Engineer: How does a nanobody grip a patch of helices and loops where charged side chains, hydrophobic groups and exposed backbone lie side by side? The target is the death domain of human NF-κB p105.

Target sequence: QGDMKQLAEDVKLQLYKLLEIPDPDKNWATLAQKLGLGILNNAFRLSPAPSKTLMDNYEVSGGTVRELVEALRQMGYTEAIEVIQAAS

Starting nanobody: AVQLQASGGGFVQPGGSLRLSCAASGFTFSSYMMAWFRQAPGKEREFVSSISGEGDMHSYADSVKGRFTISRDNSKNTVYLQMNSLRAEDTATYYCAAKPKWTTRGYYDYWGQGTQVTVSS

Predicted structure:
Amino acid sequence: QGDMKQLAEDVKLQLYKLLEIPDPDKNWATLAQKLGLGILNNAFRLSPAPSKTLMDNYEVSGGTVRELVEALRQMGYTEAIEVIQAAS
Amino acid sequence: AVQLQASGGGFVQPGGSLRLSCAASGFTFSSYMMAWFRQAPGKEREFVSSISGEGDMHSYADSVKGRFTISRDNSKNTVYLQMNSLRAEDTATYYCAAKPKWTTRGYYDYWGQGTQVTVSS
């Protein structure tokens, strides 16, 4: 898939909400681990917006939408995948 | 009962300094990360700084970096905010807040009543 810049702002806002619900597996900390950013989780936690901070870091590091969708699939997070795939 | 008691606010001239304290009770202090937020009248509450449960990591809003320092003393159940080089735009009510140090939630569980900081000549 394409560059993270291709995701609309409203899609990103929906993703941040989905990643900050109180769920033990479907959260930004698990996603960070799947994306190879888990070592930064303590820093993300200190951020006022952990999921946005994770996603900004991922985007700056050259992360792709394809890799993001695959990580969400590995988490079983179908709702988050649908938000990305329905946006266009 | 959980209490977060913020203090140390006051009136100060631009360029001055204040040190805020937030004394905590009713929970295991070292198991919670702590943060300071501020809110000026008519504005949204904004993040100022946060500190990990052990005190070894911290974060700052860009607007206060280099001027404010967060710290904690777990033996005294207290988090601090040292505010140097104060500016008029730092005028706000400052609130301390706490959430469990391992949580992935974006929101904080406990909030203090706030302490007023007024920077004016």

Analyst: Every structure and binding outcome here is computed rather than measured. Numbering is sequential along each chain, with no antibody scheme. At the start, binder M33, S50, M57 and S59 gather around the target's helical L46. Binder F47 rests on target P48, and binder T104 reaches target N27 and W28.

Engineer: Take S50E with T104W. In CDR2, S50 hydrogen-bonds to the backbone of target L46. In CDR3, T104 lies against target N27 and W28, with a backbone hydrogen bond to W28. A colleague expects poorer binding than for the parent sequence, our best so far. Do the predictions agree?

Analyst: Yes, predicted binding is far poorer, and no reliable pose emerges. Either larger side chain could disturb the fit, but their effects cannot be separated. Neither is kept.

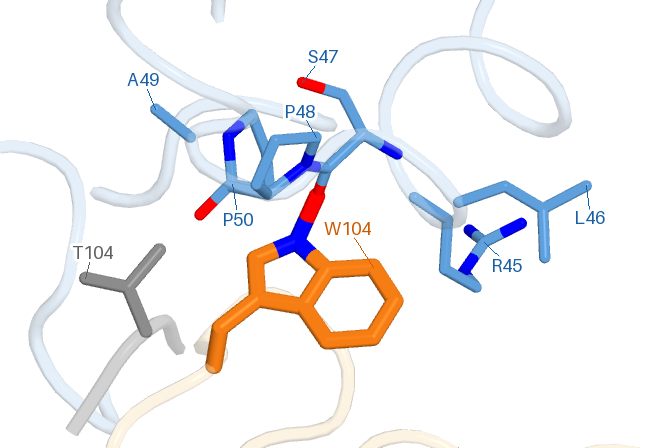
T104W with the parent overlaid on the variant's pose, showing the old side chain in gray, the new in orange and target R45 through P50 in blue. Throughout, dashed lines are the polar contacts of just the one model drawn; the text goes by what most predictions agree on, which may be fewer bonds.

Engineer: Does T104L with G106R strengthen predicted binding? T104 has those same contacts, and G106, also in CDR3, only grazes target E20.

Analyst: No, it stays about the same, so the parent sequence stands. L104 keeps the old contacts and adds target A29. R106 forms a salt bridge with target E20, lies against target A49 and P50, and hydrogen-bonds to the backbone of target P48. Binder S52 also meets target L46. The cost of desolvating and ordering an arginine may offset these gains.

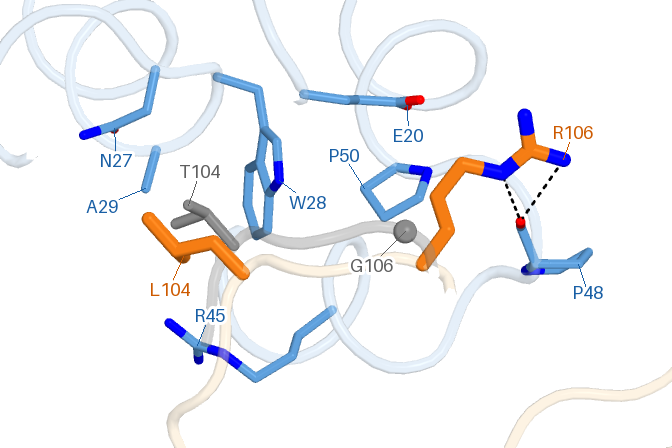
T104L and G106R with target E20, N27, W28, A29, P48 and P50.

Engineer: Another variant pairs T104F, again replacing the threonine beside target N27 and W28, with K101Q, whose CDR3 lysine just brushes target R45. Is it a stronger binder in the predictions?

Analyst: Yes, stronger, and both mutations enter the parent sequence. F104 keeps the backbone hydrogen bond and spreads across target E20, N27, W28 and A29, while Q101 still only brushes target R45. A flat ring covering more surface is a plausible reason, though neither mutation is tested alone.

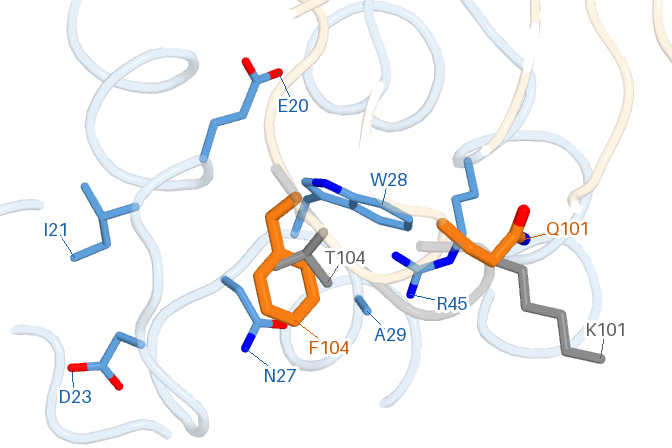
T104F and K101Q with target E20, N27, W28, A29 and R45.

Engineer: In CDR1, M33 sits against target R45 and L46. Up, down or flat: predicted binding after M33F?

Analyst: Far down, with no dependable pose, so methionine stays. A rigid ring may not fit where a flexible chain can.

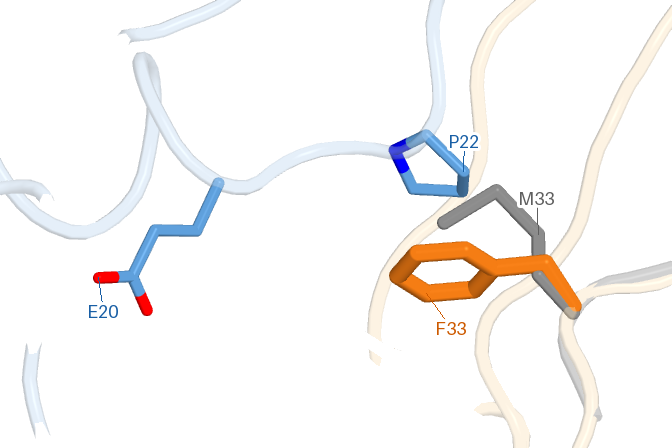
M33F with the parent overlaid on the variant's pose, showing target E20 and P22.

Engineer: M33V puts a smaller side chain at that contact with target R45 and L46. Is modelled binding diminished?

Analyst: Yes, greatly, and the variant is dropped. There is no trustworthy pose to inspect, but valine may be too short to reach the target's leucine and the hydrocarbon stem of its arginine.

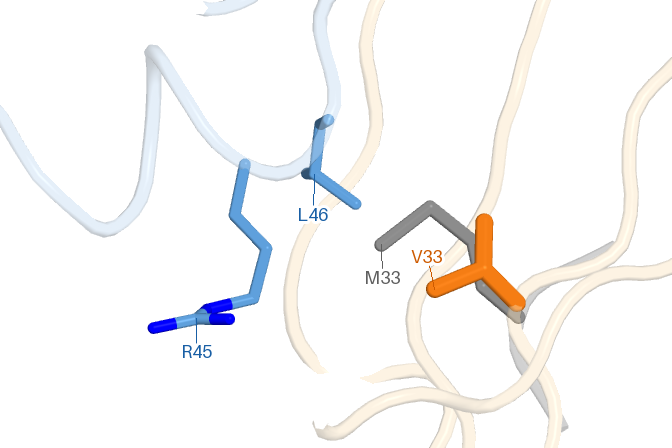
M33V with target R45 and L46.

Engineer: Consider Q101K with T103N, both in CDR3. Q101 skims target R45, and T103 hydrogen-bonds to it through the binder's backbone. Is my colleague right to expect poorer binding?

Analyst: Yes, it is predicted to be far poorer, and neither mutation is kept. The complex has no clear arrangement. Since the starting design accommodates K101, suspicion falls on T103N, where losing the branched threonine might reshape the loop and displace that bond. The pair cannot prove it.

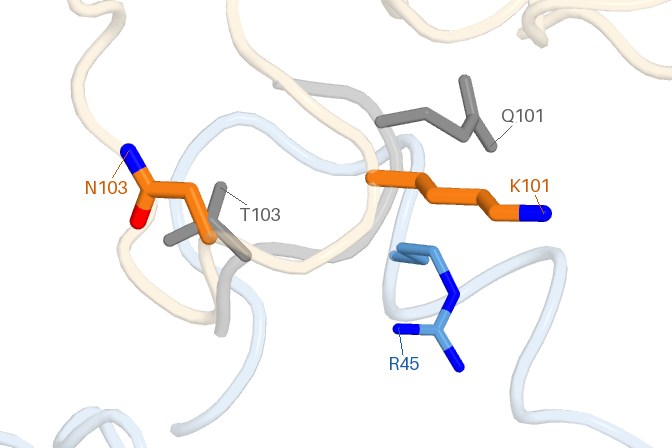
Q101K and T103N with target R45.

Engineer: Back at the methionine against target R45 and L46, does M33I strengthen computed binding?

Analyst: Yes, it does, and I33 joins the parent sequence. It touches both target residues, although binder M57 loses its packing against target L46. Isoleucine is longer than valine, less bulky than phenylalanine and less flexible than methionine, so it may fill the space with little strain or loss of freedom. Hydrophobicity alone does not account for these results.

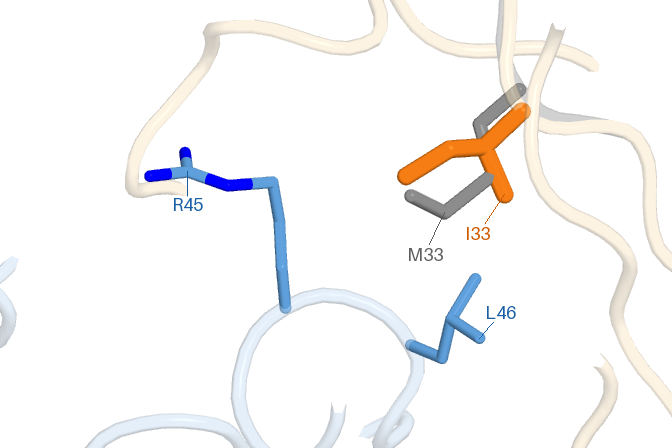
M33I with target R45 and L46.

Engineer: R105 in CDR3 makes only glancing contact with target E20 and P50. Is the R105Q variant predicted to be a stronger binder?

Analyst: Yes, stronger, and it is carried forward. Q105 touches those residues just as lightly, and binder W102 loses a backbone hydrogen bond to target R45. The contacts do not explain the gain.

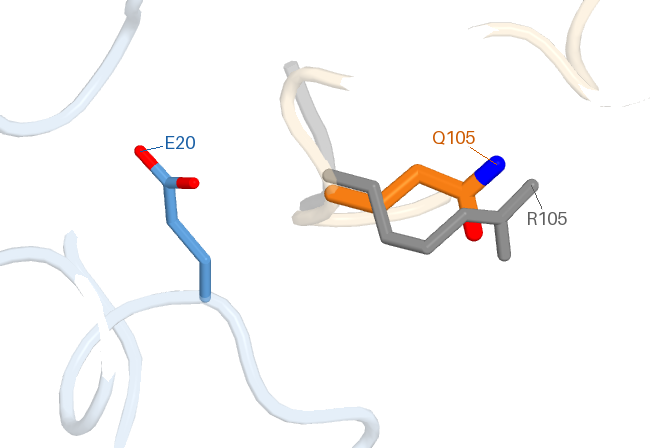
R105Q with target E20.

Engineer: K99 in CDR3 lies at the fringe of target R45 and S47. After K99E, is predicted binding up, down or flat?

Analyst: Sharply down, with no convincing pose, so lysine stays. A glutamate near an arginine looks attractive on paper, but K99 may support the shape of CDR3 in a way that the opposite charge cannot. Its faint target contacts offer no explanation.

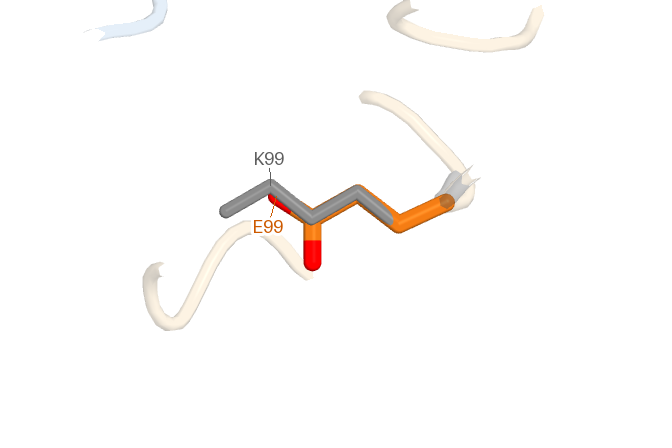
K99E with the parent overlaid on the variant's pose.

Engineer: S50L with G106T changes the serine bonded to the backbone of target L46 and the glycine that now grazes target E20, P48 and P50. Is predicted binding diminished?

Analyst: Yes, severely, and the parent sequence is unchanged. No reliable complex forms in the prediction. Leucine cannot supply serine's side-chain hydrogen bond, and threonine might crowd or bend CDR3, so either could contribute.

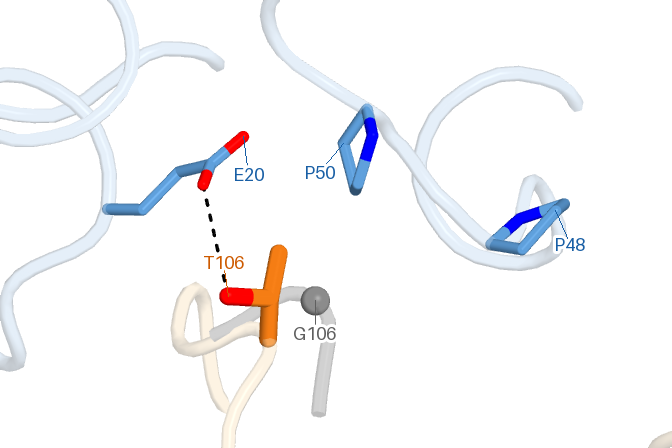
G106T with target E20, P48 and P50.

Engineer: Now M57N with G106A. M57 in CDR2 rests on target N42, and G106 has those same light contacts. My colleague expects poorer binding than for the parent sequence. Is that so?

Analyst: No, it is predicted to bind more strongly, and both mutations are kept. N57 only brushes target N42 and L46, while A106 stays in light contact with target E20, P48 and P50. A polar residue may suit the interface edge, and alanine may steady the loop, but neither can be credited separately.

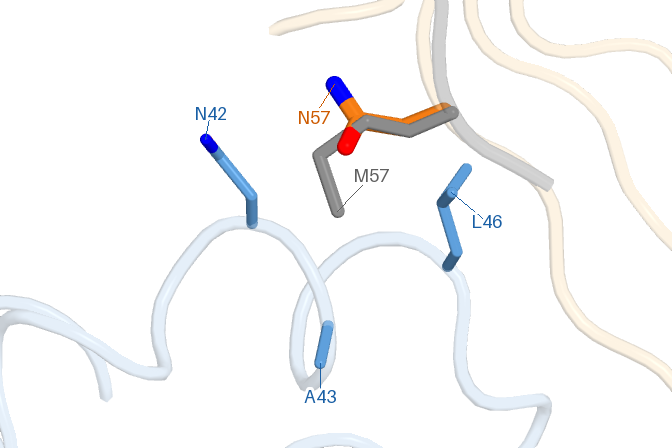
M57N with target N42, A43 and L46.

Engineer: Does S50M alone strengthen modelled binding? It replaces the hydroxyl that bonds to the backbone of target L46.

Analyst: No, modelled binding gets much weaker, so serine stays. M50 lies against target L46 and S47, but the hydrogen bond is gone. Binder N57 now meets target L46, and binder S59 trades its packing there for a hydrogen bond to that residue's backbone. Binder I33 loses its hold on target R45 and L46. The longer chain probably both removes a polar anchor and shifts the surrounding fit.

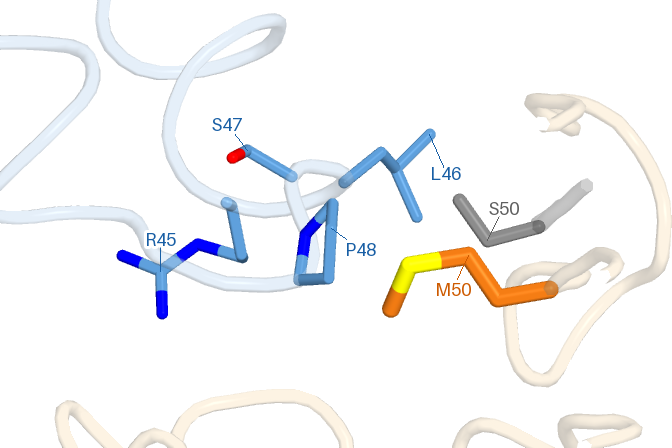
S50M with target R45, L46, S47 and P48.

Engineer: S50Y with S52F replaces that same hydrogen-bonding serine and a CDR2 neighbour that scarcely reaches target L46. Is this variant expected to be a stronger binder?

Analyst: No, the prediction is far weaker, with no credible pose, and both are discarded. Two rings may overcrowd the space around target L46. That fits the other replacements of S50, although S52F could share the blame.

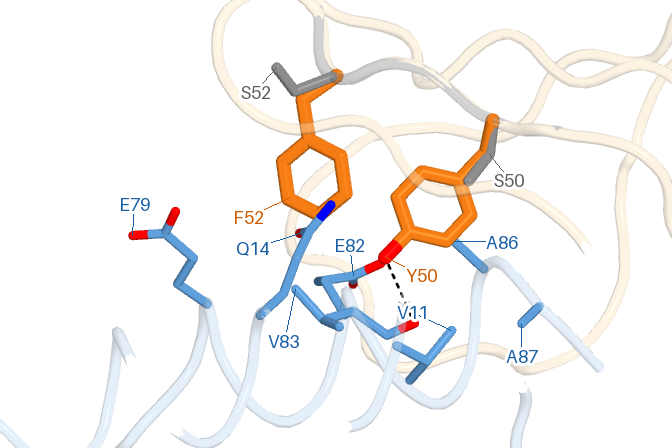
S50Y and S52F with the parent overlaid on the variant's pose, showing target V11, Q14, E79, E82, V83, A86 and A87.

Engineer: Binder A106 lightly touches target E20, P48 and P50. Is computed binding diminished in the A106Y variant?

Analyst: Yes, by a wide margin, so alanine stays. Y106 settles against target E20, and binder F104 loses its contact with that residue, suggesting that the rings compete for room. Size alone may not be the issue, since flexible arginine is tolerated here alongside L104.

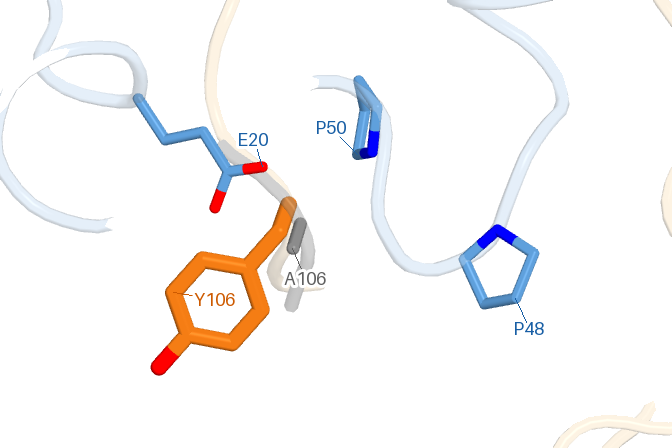
A106Y with target E20, P48 and P50.

Engineer: Which design ranks highest overall?

Analyst: The one carrying M33I, M57N, K101Q, T104F, R105Q and G106A. It is predicted to bind far better than the start, and its interface is modelled with confidence.

Final sequence: AVQLQASGGGFVQPGGSLRLSCAASGFTFSSYIMAWFRQAPGKEREFVSSISGEGDNHSYADSVKGRFTISRDNSKNTVYLQMNSLRAEDTATYYCAAKPQWTFQAYYDYWGQGTQVTVSS

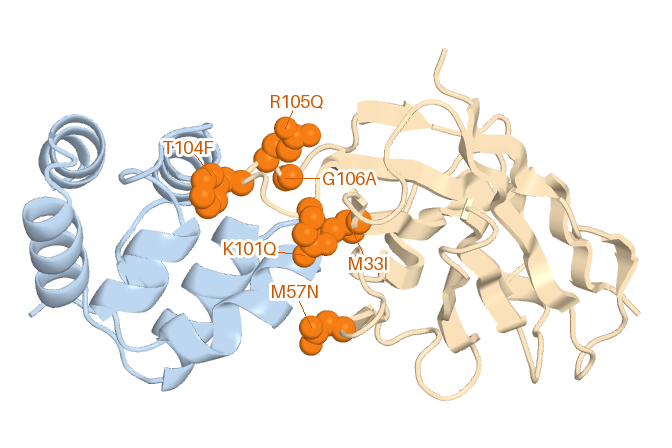
The whole final complex, with the target in pale blue, the binder in pale orange and the side chains that differ from the start as orange spheres.

Engineer: What does this target want from a binder?

Analyst: The predictions favor a close fit around target R45 and L46. On the binder, that means isoleucine at 33 and a small, hydrogen-bonding serine at 50, supported by S59 and the backbone of T103. Framework F47 covers target P48. At binder position 104 they favor phenylalanine, seen together with Q101, spanning target E20, N27, W28 and A29 while its backbone bonds to W28. Around the binder's rim, the best design has neutral polar residues at 57, 101 and 105, and alanine at 106.

They disfavor valine or phenylalanine at 33, larger residues at 50, glutamate at 99 and tyrosine at 106, and they give reason for caution in replacing T103. Extra contacts do not by themselves improve predicted binding, and a new one can cost the packing already in place.